# A Two-Helix Minibinder on a DUF6438 Domain

Our target is a DUF6438 domain-containing protein from a Flavobacteriales bacterium; the sequence shown may be one domain of it. "DUF" means a domain of unknown function.

Target sequence: MNKLFLILFSILLSCGLTKKANTSEIEFIISLQRTACFGTCPIYKIEIFSDGSGIYTGTRFVENIGITKFSLSETQLNLILTKAEAIGFTSMKEEYSEPISDLPTTFIQIKDKRIRDYTGAPKTLKNLENLIDQLYQKAIKQ

The binding site is built mostly from two target helices. One runs through Thr75, Gln76, Leu79, Thr82, Lys83, Ala86 and Ile87. The other runs from Lys123 through Thr124, Asn127, Leu131, Gln134 and Leu135 to Lys138, with Pro122 in the loop just before it. So there is a greasy strip, with lysines at several points.

The binder is a 65-residue minibinder whose two helices both touch the target.

Starting design: SPKEEEIRENIETIIIITLNIIHNTRILTEMIKKGKSKEDIEEAILVILIDLIMLKIVIKDLLNQ

Predicted starting complex, target first:
């Protein structure tokens, strides 16, 4: 391989790697999923990305079936993240479960921590889940 | 305008947090009347205190617009 090819290849790798690393990675960071119960529990999922963009997926027993896009402001996104930190989300159990049937399970994930919330979770976790609900519901109505 | 939209969203967020504080204060009052444990009452107070911090953050953001 001649020296000109090696020089051109090195320049392209350096420029591409540097620019790509700094520019536009939008990452998944928050999800809330409500699952079935033996009754008419709403079944849906909320996914929120690092730029505040969000996806609502309604499956059953909800007003909106299917996929709806929404957006949270930077302030609203930071409220979720700051509240999660304040309640010690990362130090909570990965599962809250008692041997009870007929209740829906909620999955909540923030960054790399996922919690299966069935029963017995702290009130602070429920409060975080409710904030996410309130913010997406406001956002999809606009 | 985008700035007016952001201000409206912050005001609406303040309203949401304020209504949550009111609701959770009513829950705390009922827990005290029912004689719930100190640990349960402390956790309910923590929920309210965290929401007060959230309210302060949104008010700061609103004032900086």
């Amino acid at each position: 391989m001649n020296k000109l090819f090696l020089i051109l290849f090195s320049i392209l790798l350096s420029c591409g790697l540097t620019k790509k690393a700094n520019t536009s990675e939008i990452e998944f960071i928050i999800s809330l999923q409500r699952t079935a119960c033996f009754g008419t529990c709403p079944i849906y999922k909320i996914e929120i990305f690092s730029d505040g963009s969000g996806i609502y997926t309604g499956t059953r027993f909800v007003e909106n079936i299917g996929i709806t896009k929404f957006s949270l402001s930077e302030t609203q996104l930071n409220l979720i993240l700051t509240k999660a930190e304040a309640i010690g989300f990362t130090s909570m159990k990965e599962e809250y479960s008692e041997p009870i049937s007929d209740l829906p399970t909620t999955f909540i994930q923030i960054k790399d921590k996922r919690i299966r919330d069935y029963t017995g979770a702290p009130k602070t976790l429920k409060n975080l889940e409710n904030l996410i609900d309130q913010l997406y519901q406001k956002a999809i109505k606009q | 305008s985008p700035k007016e939209e952001e201000i409206r969203e912050n005001i609406e967020t303040i309203i949401i947090i304020t209504l949550n504080i009111i609701h959770n204060t009513r829950i705390l009052t009922e827990m005290i009347k029912k004689g719930k444990s100190k640990e349960d009452i402390e956790e309910a107070i923590l929920v309210i205190l965290i929401d007060l911090i959230m309210l302060k953050i949104v008010i700061k953001d609103l004032l900086n617009q």

In helix 1, Glu12 forms a salt bridge with target Lys138, and Ile16 packs against Gln134 and Lys138. In helix 2, Val47, Ile50, Met54 and Val58 supply most of the hydrophobic contact, while Asp51 pairs with Lys83. Everything here is computed, not measured: models generated the complexes, and the effects on binding were predicted by scoring those interfaces.

This design is our first baseline. Each variant is compared with the baseline of the moment, and only a better one replaces it.

## Ile50 to Phe

The first swap puts phenylalanine at binder position 50, in helix 2. Predicted affinity falls sharply, and the baseline stays. Ile50 nestles against target Lys83, Ala86 and Ile87; with Phe50 the model finds no placement it trusts. The larger, flat aromatic ring is probably too big for a space that isoleucine fills.

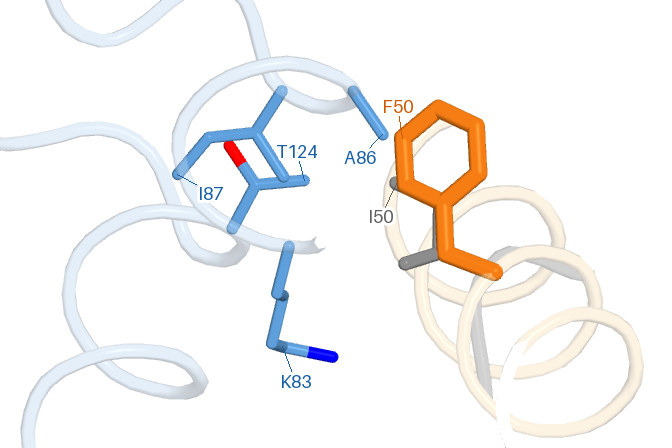
Close-up of Ile50 to Phe, with the old side chain gray, the new one orange, and target residues Lys83, Ala86, Ile87 and Thr124 blue. Only one of the repeated predictions is pictured each time, with dashes for its possible hydrogen bonds; the discussion ignores those that don't recur across predictions.

## Asp51 to Tyr with Val58 to Asn

Two swaps in helix 2 come together here: Asp51 to Tyr and Val58 to Asn. The pair is predicted to destabilize the complex badly, so neither is kept. Asp51 had a salt bridge with target Lys83, and Val58 packed on Thr75 and Leu79. The variant gives up a negative charge and a hydrophobic side chain at once, either of which could matter. We can't divide the blame.

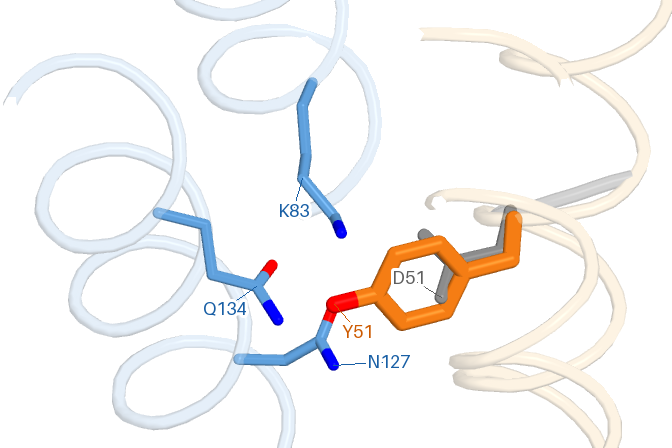
Asp51 to Tyr, with the variant laid onto the earlier design's pose, near target Lys83, Asn127 and Gln134.

## Asp51 to Leu

Now position 51 changes alone, from aspartate to leucine. Predicted affinity is again much lower, and Asp51 remains. Leucine is similar in size but uncharged, so it cannot form the salt bridge with target Lys83. Losing that charge pairing likely explains at least part of the drop, though the variant has no reliable pose to inspect.

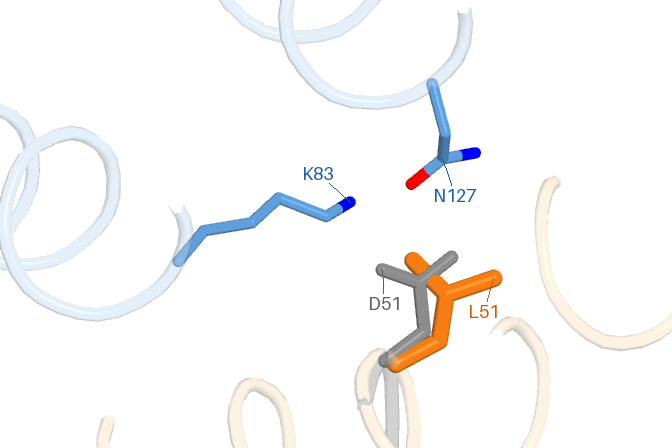
Asp51 to Leu, with the variant laid onto the earlier design's pose, near target Lys83 and Asn127.

## Glu12 to Gln with Ile16 to Ser

We move to helix 1, with Glu12 to Gln and Ile16 to Ser in one variant. The complex is predicted to be strongly destabilized, and the baseline is unchanged. Glu12 held target Lys138 by charge and hydrogen-bonded to Gln142; Ile16 packed on Gln134 and Lys138. The swaps remove a charge and a hydrophobic side chain, a plausible double loss, but their shares are unknown.

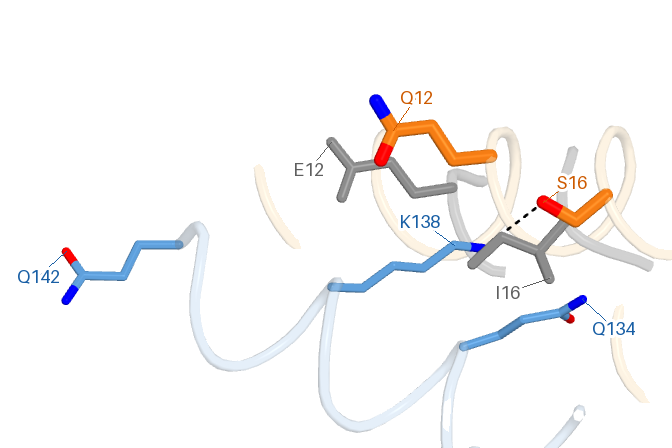
Close-up of Glu12 to Gln and Ile16 to Ser, with target Gln134, Lys138 and Gln142.

## Glu12 to Leu

What if Glu12 alone becomes leucine? Predicted affinity drops by a large margin, and Glu12 stays. The baseline's glutamate has both a salt bridge to target Lys138 and a hydrogen bond to Gln142. Leucine can make neither with its side chain, which probably suits this lysine-bearing end of the site poorly.

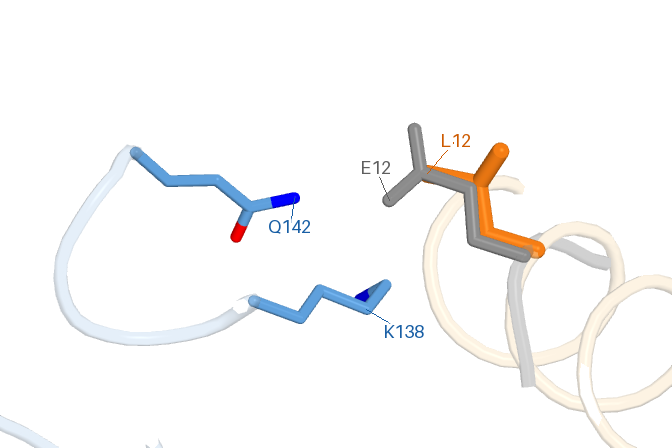
Close-up of Glu12 to Leu, with target Lys138 and Gln142.

## Ile50 to Asn

Back at position 50, the swap is to asparagine. It fares far worse than the baseline in predicted affinity and is dropped. Asparagine is polar where isoleucine packed on target Lys83, Ala86 and Ile87, and the model again can't settle the interface. Together with the phenylalanine variant, this suggests the position needs a side chain that is both hydrophobic and modest in size.

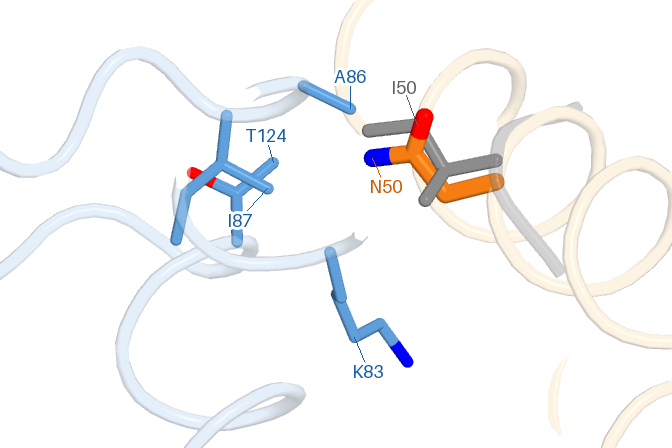
Ile50 to Asn, with the variant laid onto the earlier design's pose, near target Lys83, Ala86, Ile87 and Thr124.

## Ile16 to Met

At position 16 of helix 1, isoleucine becomes methionine. This variant is predicted to stabilize the complex by a wide margin, and Met16 is carried forward. The side chain keeps its packing on target Gln134 and trades Lys138 for Leu135. A longer, flexible hydrophobic side chain meeting a leucine is a sensible match. Still, Glu12's packing on Lys138 and Thr13's hydrogen bond to Gln76 are lost, so the contacts alone don't account for so large a gain.

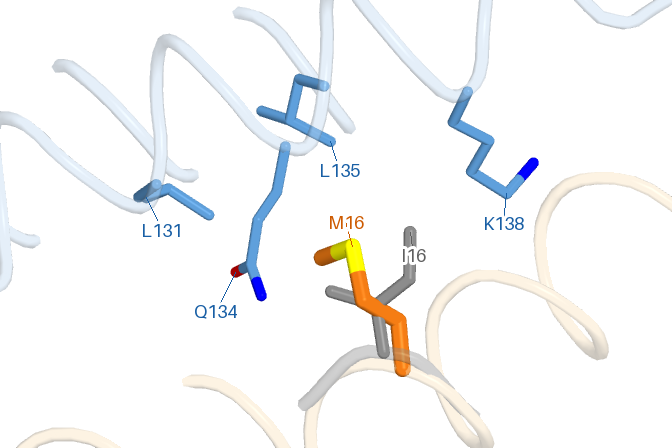
Close-up of Ile16 to Met, with target Leu131, Gln134, Leu135 and Lys138.

## Val47 to Asp

On the Met16 baseline, Val47 in helix 2 becomes aspartate. Predicted affinity is lower, plainly but not drastically, and valine stays. Val47 packs on target Lys123, Thr124 and Asn127. Asp47 keeps the last two, hydrogen-bonds to Asn127 and gains a salt bridge with Lys83, but loses Lys123; nearby, Leu46 no longer packs on Thr124. The new polar contacts apparently don't repay the lost hydrophobic packing, perhaps because Asp51 already serves Lys83.

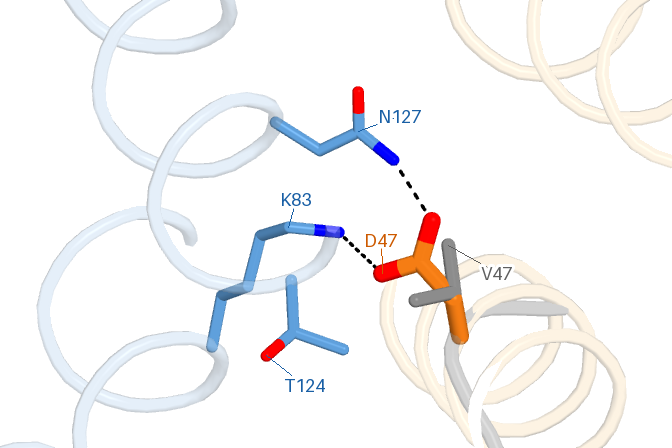
Val47 to Asp, with the old binder laid onto the new pose, near target Lys83, Thr124 and Asn127.

## Glu12 to Asp

Here Glu12 is shortened to aspartate, keeping its negative charge. Predicted affinity is essentially unchanged, and glutamate stays in the baseline. The salt bridge with target Lys138 loosens to a marginal contact. Retaining the charge near a lysine may be enough to hold the prediction level.

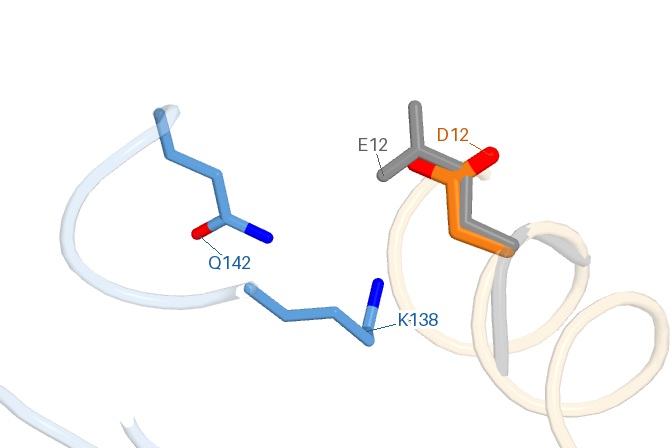
Close-up of Glu12 to Asp, with target Lys138 and Gln142.

## Asn24 to Leu

Asn24, in helix 1, is swapped for leucine. The result is a severe predicted loss, and asparagine remains. That is hard to read from the contacts: Asn24 only grazes target Asn127, and the leucine variant has no dependable pose. A polar neighbor may favor a polar side chain, but that is a tentative reading.

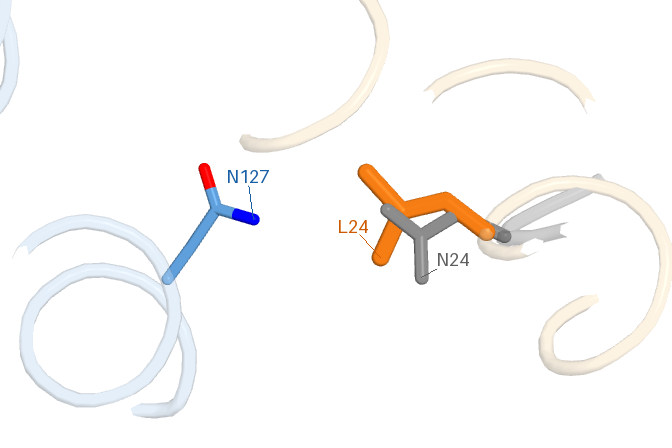
Close-up of Asn24 to Leu, with target Asn127.

## Val58 to Thr

Near the end of helix 2, Val58 becomes threonine, close in size but more polar. The swap is predicted to destabilize the complex strongly, so Val58 stays. Valine packs on target Leu79, while threonine hardly reaches it. Ile17 picks up a contact with Leu79, but Asp61 loses its hydrogen bond to Thr75. With size nearly constant, the added polarity beside a leucine is the likely problem.

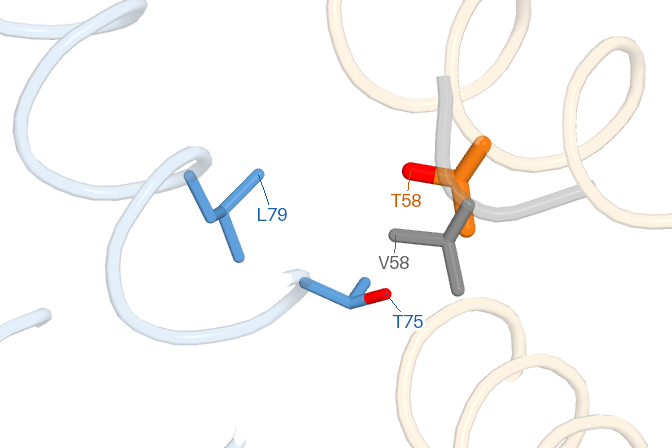
Close-up of Val58 to Thr, with target Thr75 and Leu79.

## Glu43 to Asp with Ala44 to Ser

Next come two neighbors at the start of helix 2: Glu43 to Asp and Ala44 to Ser. Predicted affinity falls a long way, and both are discarded. Glu43 packed on target Pro122 and Lys123 and hydrogen-bonded to the backbone of Lys123; Asp43 is left with a faint touch on Lys123. Asp40 gains a salt bridge there, yet Val47 loses its packing on the same lysine. Aspartate's shorter reach may be to blame, but Ser44 can't be cleared.

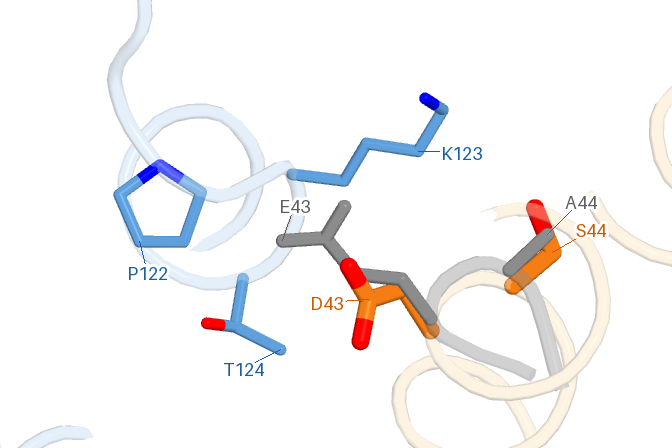
Close-up of Glu43 to Asp and Ala44 to Ser, with target Pro122, Lys123 and Thr124.

## Ile27 to Glu with Asp61 to Ser

This variant joins Ile27 to Glu in helix 1 with Asp61 to Ser in helix 2. Predicted affinity rises clearly, and both swaps enter the baseline. The contacts don't say why: position 27 has no steady target contact before or after, and Ser61 keeps the hydrogen bond to target Thr75 that Asp61 made. The gain belongs to the pair.

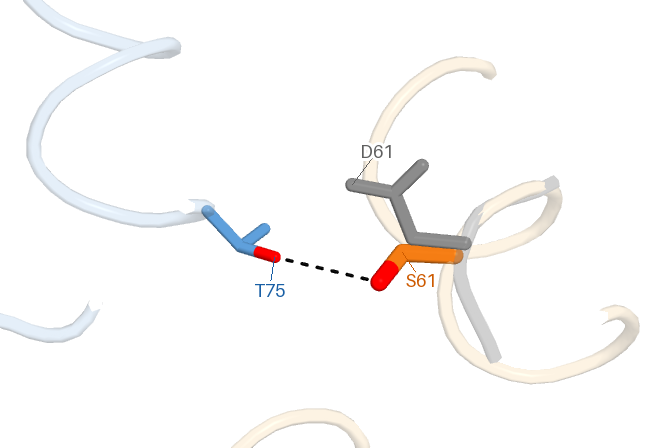
Close-up of Asp61 to Ser, with target Thr75.

## Val47 to Asp, on the Glu27 and Ser61 Baseline

The same swap at position 47 is now tried in the updated background. Predicted affinity is lower once more, and Val47 holds its place. As before, aspartate gains target Lys83 and loses packing on Lys123. This time Glu27 forms a salt bridge with Lys123, but even that doesn't rescue the variant. Valine's hydrophobic packing still seems the better bargain.

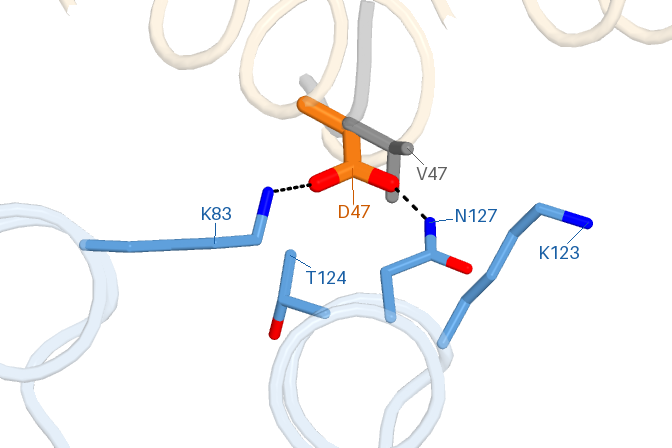
Close-up of Val47 to Asp, with target Lys83, Lys123, Thr124 and Asn127.

## Val47 to Asn with Asp51 to Ser

Two helix 2 positions change together: Val47 to Asn and Asp51 to Ser. The combination is predicted to weaken binding greatly, and the baseline stands. Asn47 hydrogen-bonds to target Lys83 and Asn127 but loses packing on Lys123 and Thr124. Ser51 merely brushes Lys83, without the old salt bridge. Lost packing and lost charge are both plausible causes, not separable here.

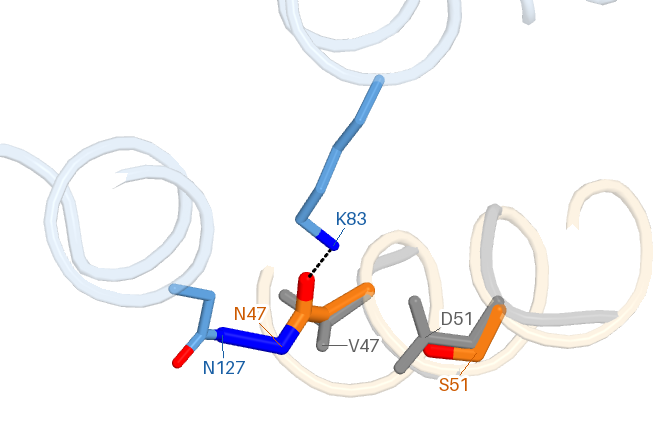
Val47 to Asn and Asp51 to Ser, with the old binder laid onto the new pose, near target Lys83 and Asn127.

## Met54 to Leu

In the middle of helix 2, Met54 becomes leucine. Predicted affinity is higher, a clear step up, and Leu54 joins the baseline. Both side chains pack on the same target residues, Leu79, Thr82 and Lys83, so the contact list doesn't explain the gain. One possibility is that leucine, being less flexible, gives up less freedom on binding.

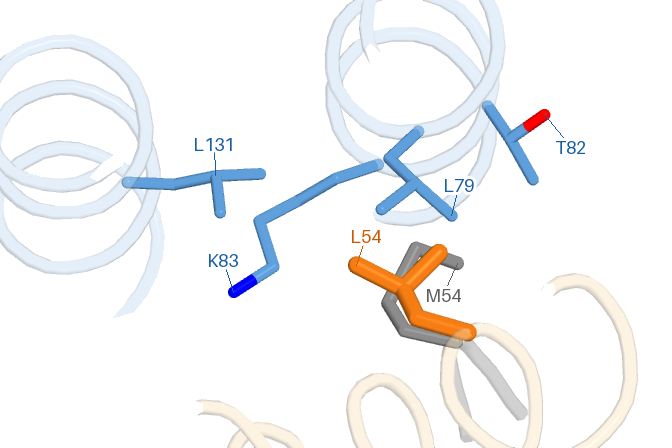
Close-up of Met54 to Leu, with target Leu79, Thr82, Lys83 and Leu131.

## Ile53 to Val

Beside it, Ile53 is trimmed to valine. The prediction barely moves, and isoleucine is retained. Ile53 has only a glancing contact with target Thr82, and Val53 has none that lasts. Little was at stake at this position, which fits the flat result.

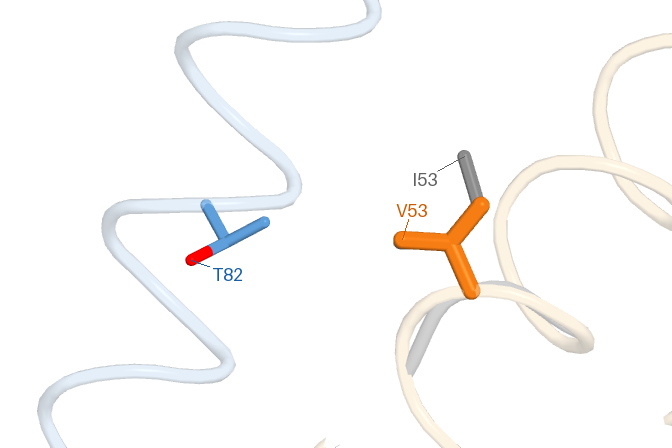
Close-up of Ile53 to Val, with target Thr82.

## Leu54 to Glu

Position 54 returns, now going from leucine to glutamate. Predicted affinity is lower, and Leu54 stays. Glu54 still packs on target Leu79 and Lys83 and adds a salt bridge with Lys83, but gives up Thr82. Placing a charge against Leu79 likely costs more than a second partner for Lys83 returns.

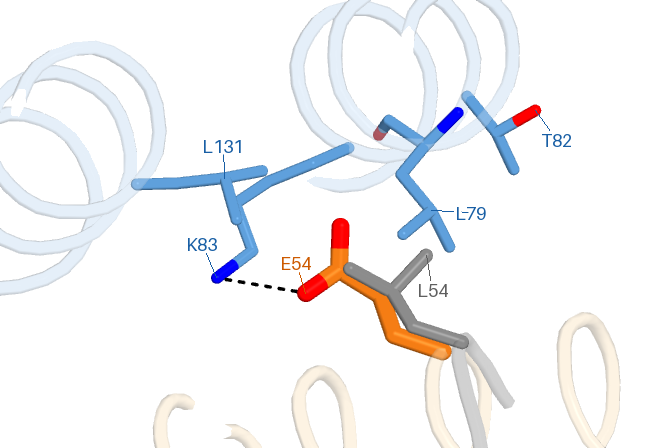
Close-up of Leu54 to Glu, with target Leu79, Thr82, Lys83 and Leu131.

## Thr13 to His

In helix 1, Thr13 becomes histidine. The complex is predicted to be much less stable, and threonine remains. Thr13 only skims target Gln76, Leu79 and Lys138, whereas His13 packs on Gln76 and Leu79, and Glu9 gains a hydrogen bond to Ser73. Against that, Ser61 loses its bond to Thr75. The bulkier ring may disturb its surroundings, but the contacts don't settle it.

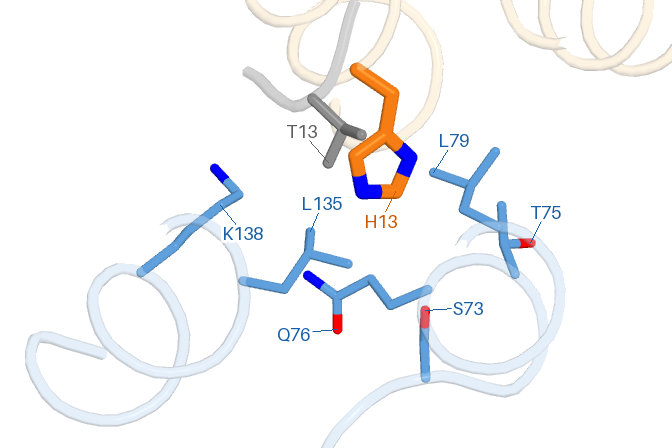
Close-up of Thr13 to His, with target Ser73, Thr75, Gln76, Leu79, Leu135 and Lys138.

## The Final Design

The overall best is the baseline carrying Met16, Glu27, Leu54 and Ser61. Its predicted affinity is far higher than the starting design's, and its modelled interface is confident.

Final design: SPKEEEIRENIETIIMITLNIIHNTRELTEMIKKGKSKEDIEEAILVILIDLILLKIVIKSLLNQ

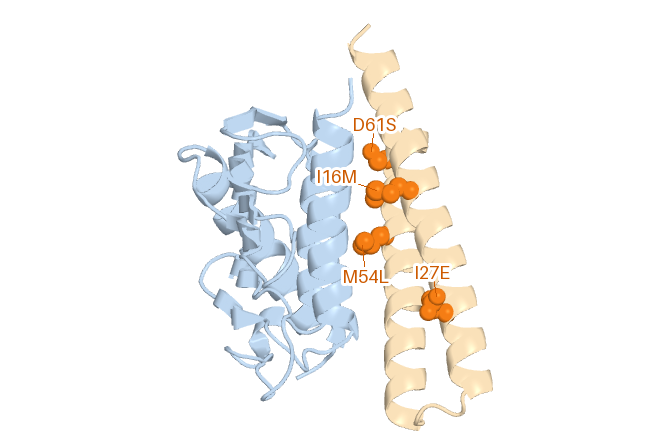
The whole final complex, with the target pale blue, the binder pale orange, and side chains that differ from the start shown as orange spheres.

## What This Target Wants from a Binder

The predictions favor a hydrophobic stripe along helix 2, flanked by well-placed negative charge. Val47, Ile50, Leu54 and Val58 carry that stripe over the target's two helices. Position 50 wants a mid-sized hydrophobic side chain, since both phenylalanine and asparagine fail badly in the predictions. Position 54 prefers leucine to methionine, and either to glutamate. Position 58 favors valine over threonine, and position 47 favors valine over aspartate in two backgrounds.

Charge matters where a lysine waits. Asp51 faces Lys83, and leucine there is heavily penalized. Position 12 accepts glutamate or aspartate near Lys138, but not leucine. In helix 1, Met16 is strongly preferred to isoleucine, reaching Gln134 and Leu135.

Some lessons stay provisional. Glu43 and Ala44 were only changed together, as were Ile27 and Asp61, so their separate effects are open. Threonine at 13 and asparagine at 24 are favored over the single alternatives tried, for reasons the contacts leave unclear.

What the predictions advise against is trading hydrophobic packing for an extra polar contact. Asp47 and Glu54 each gain a salt bridge with Lys83, which Asp51 already engages, and each is predicted to bind less well.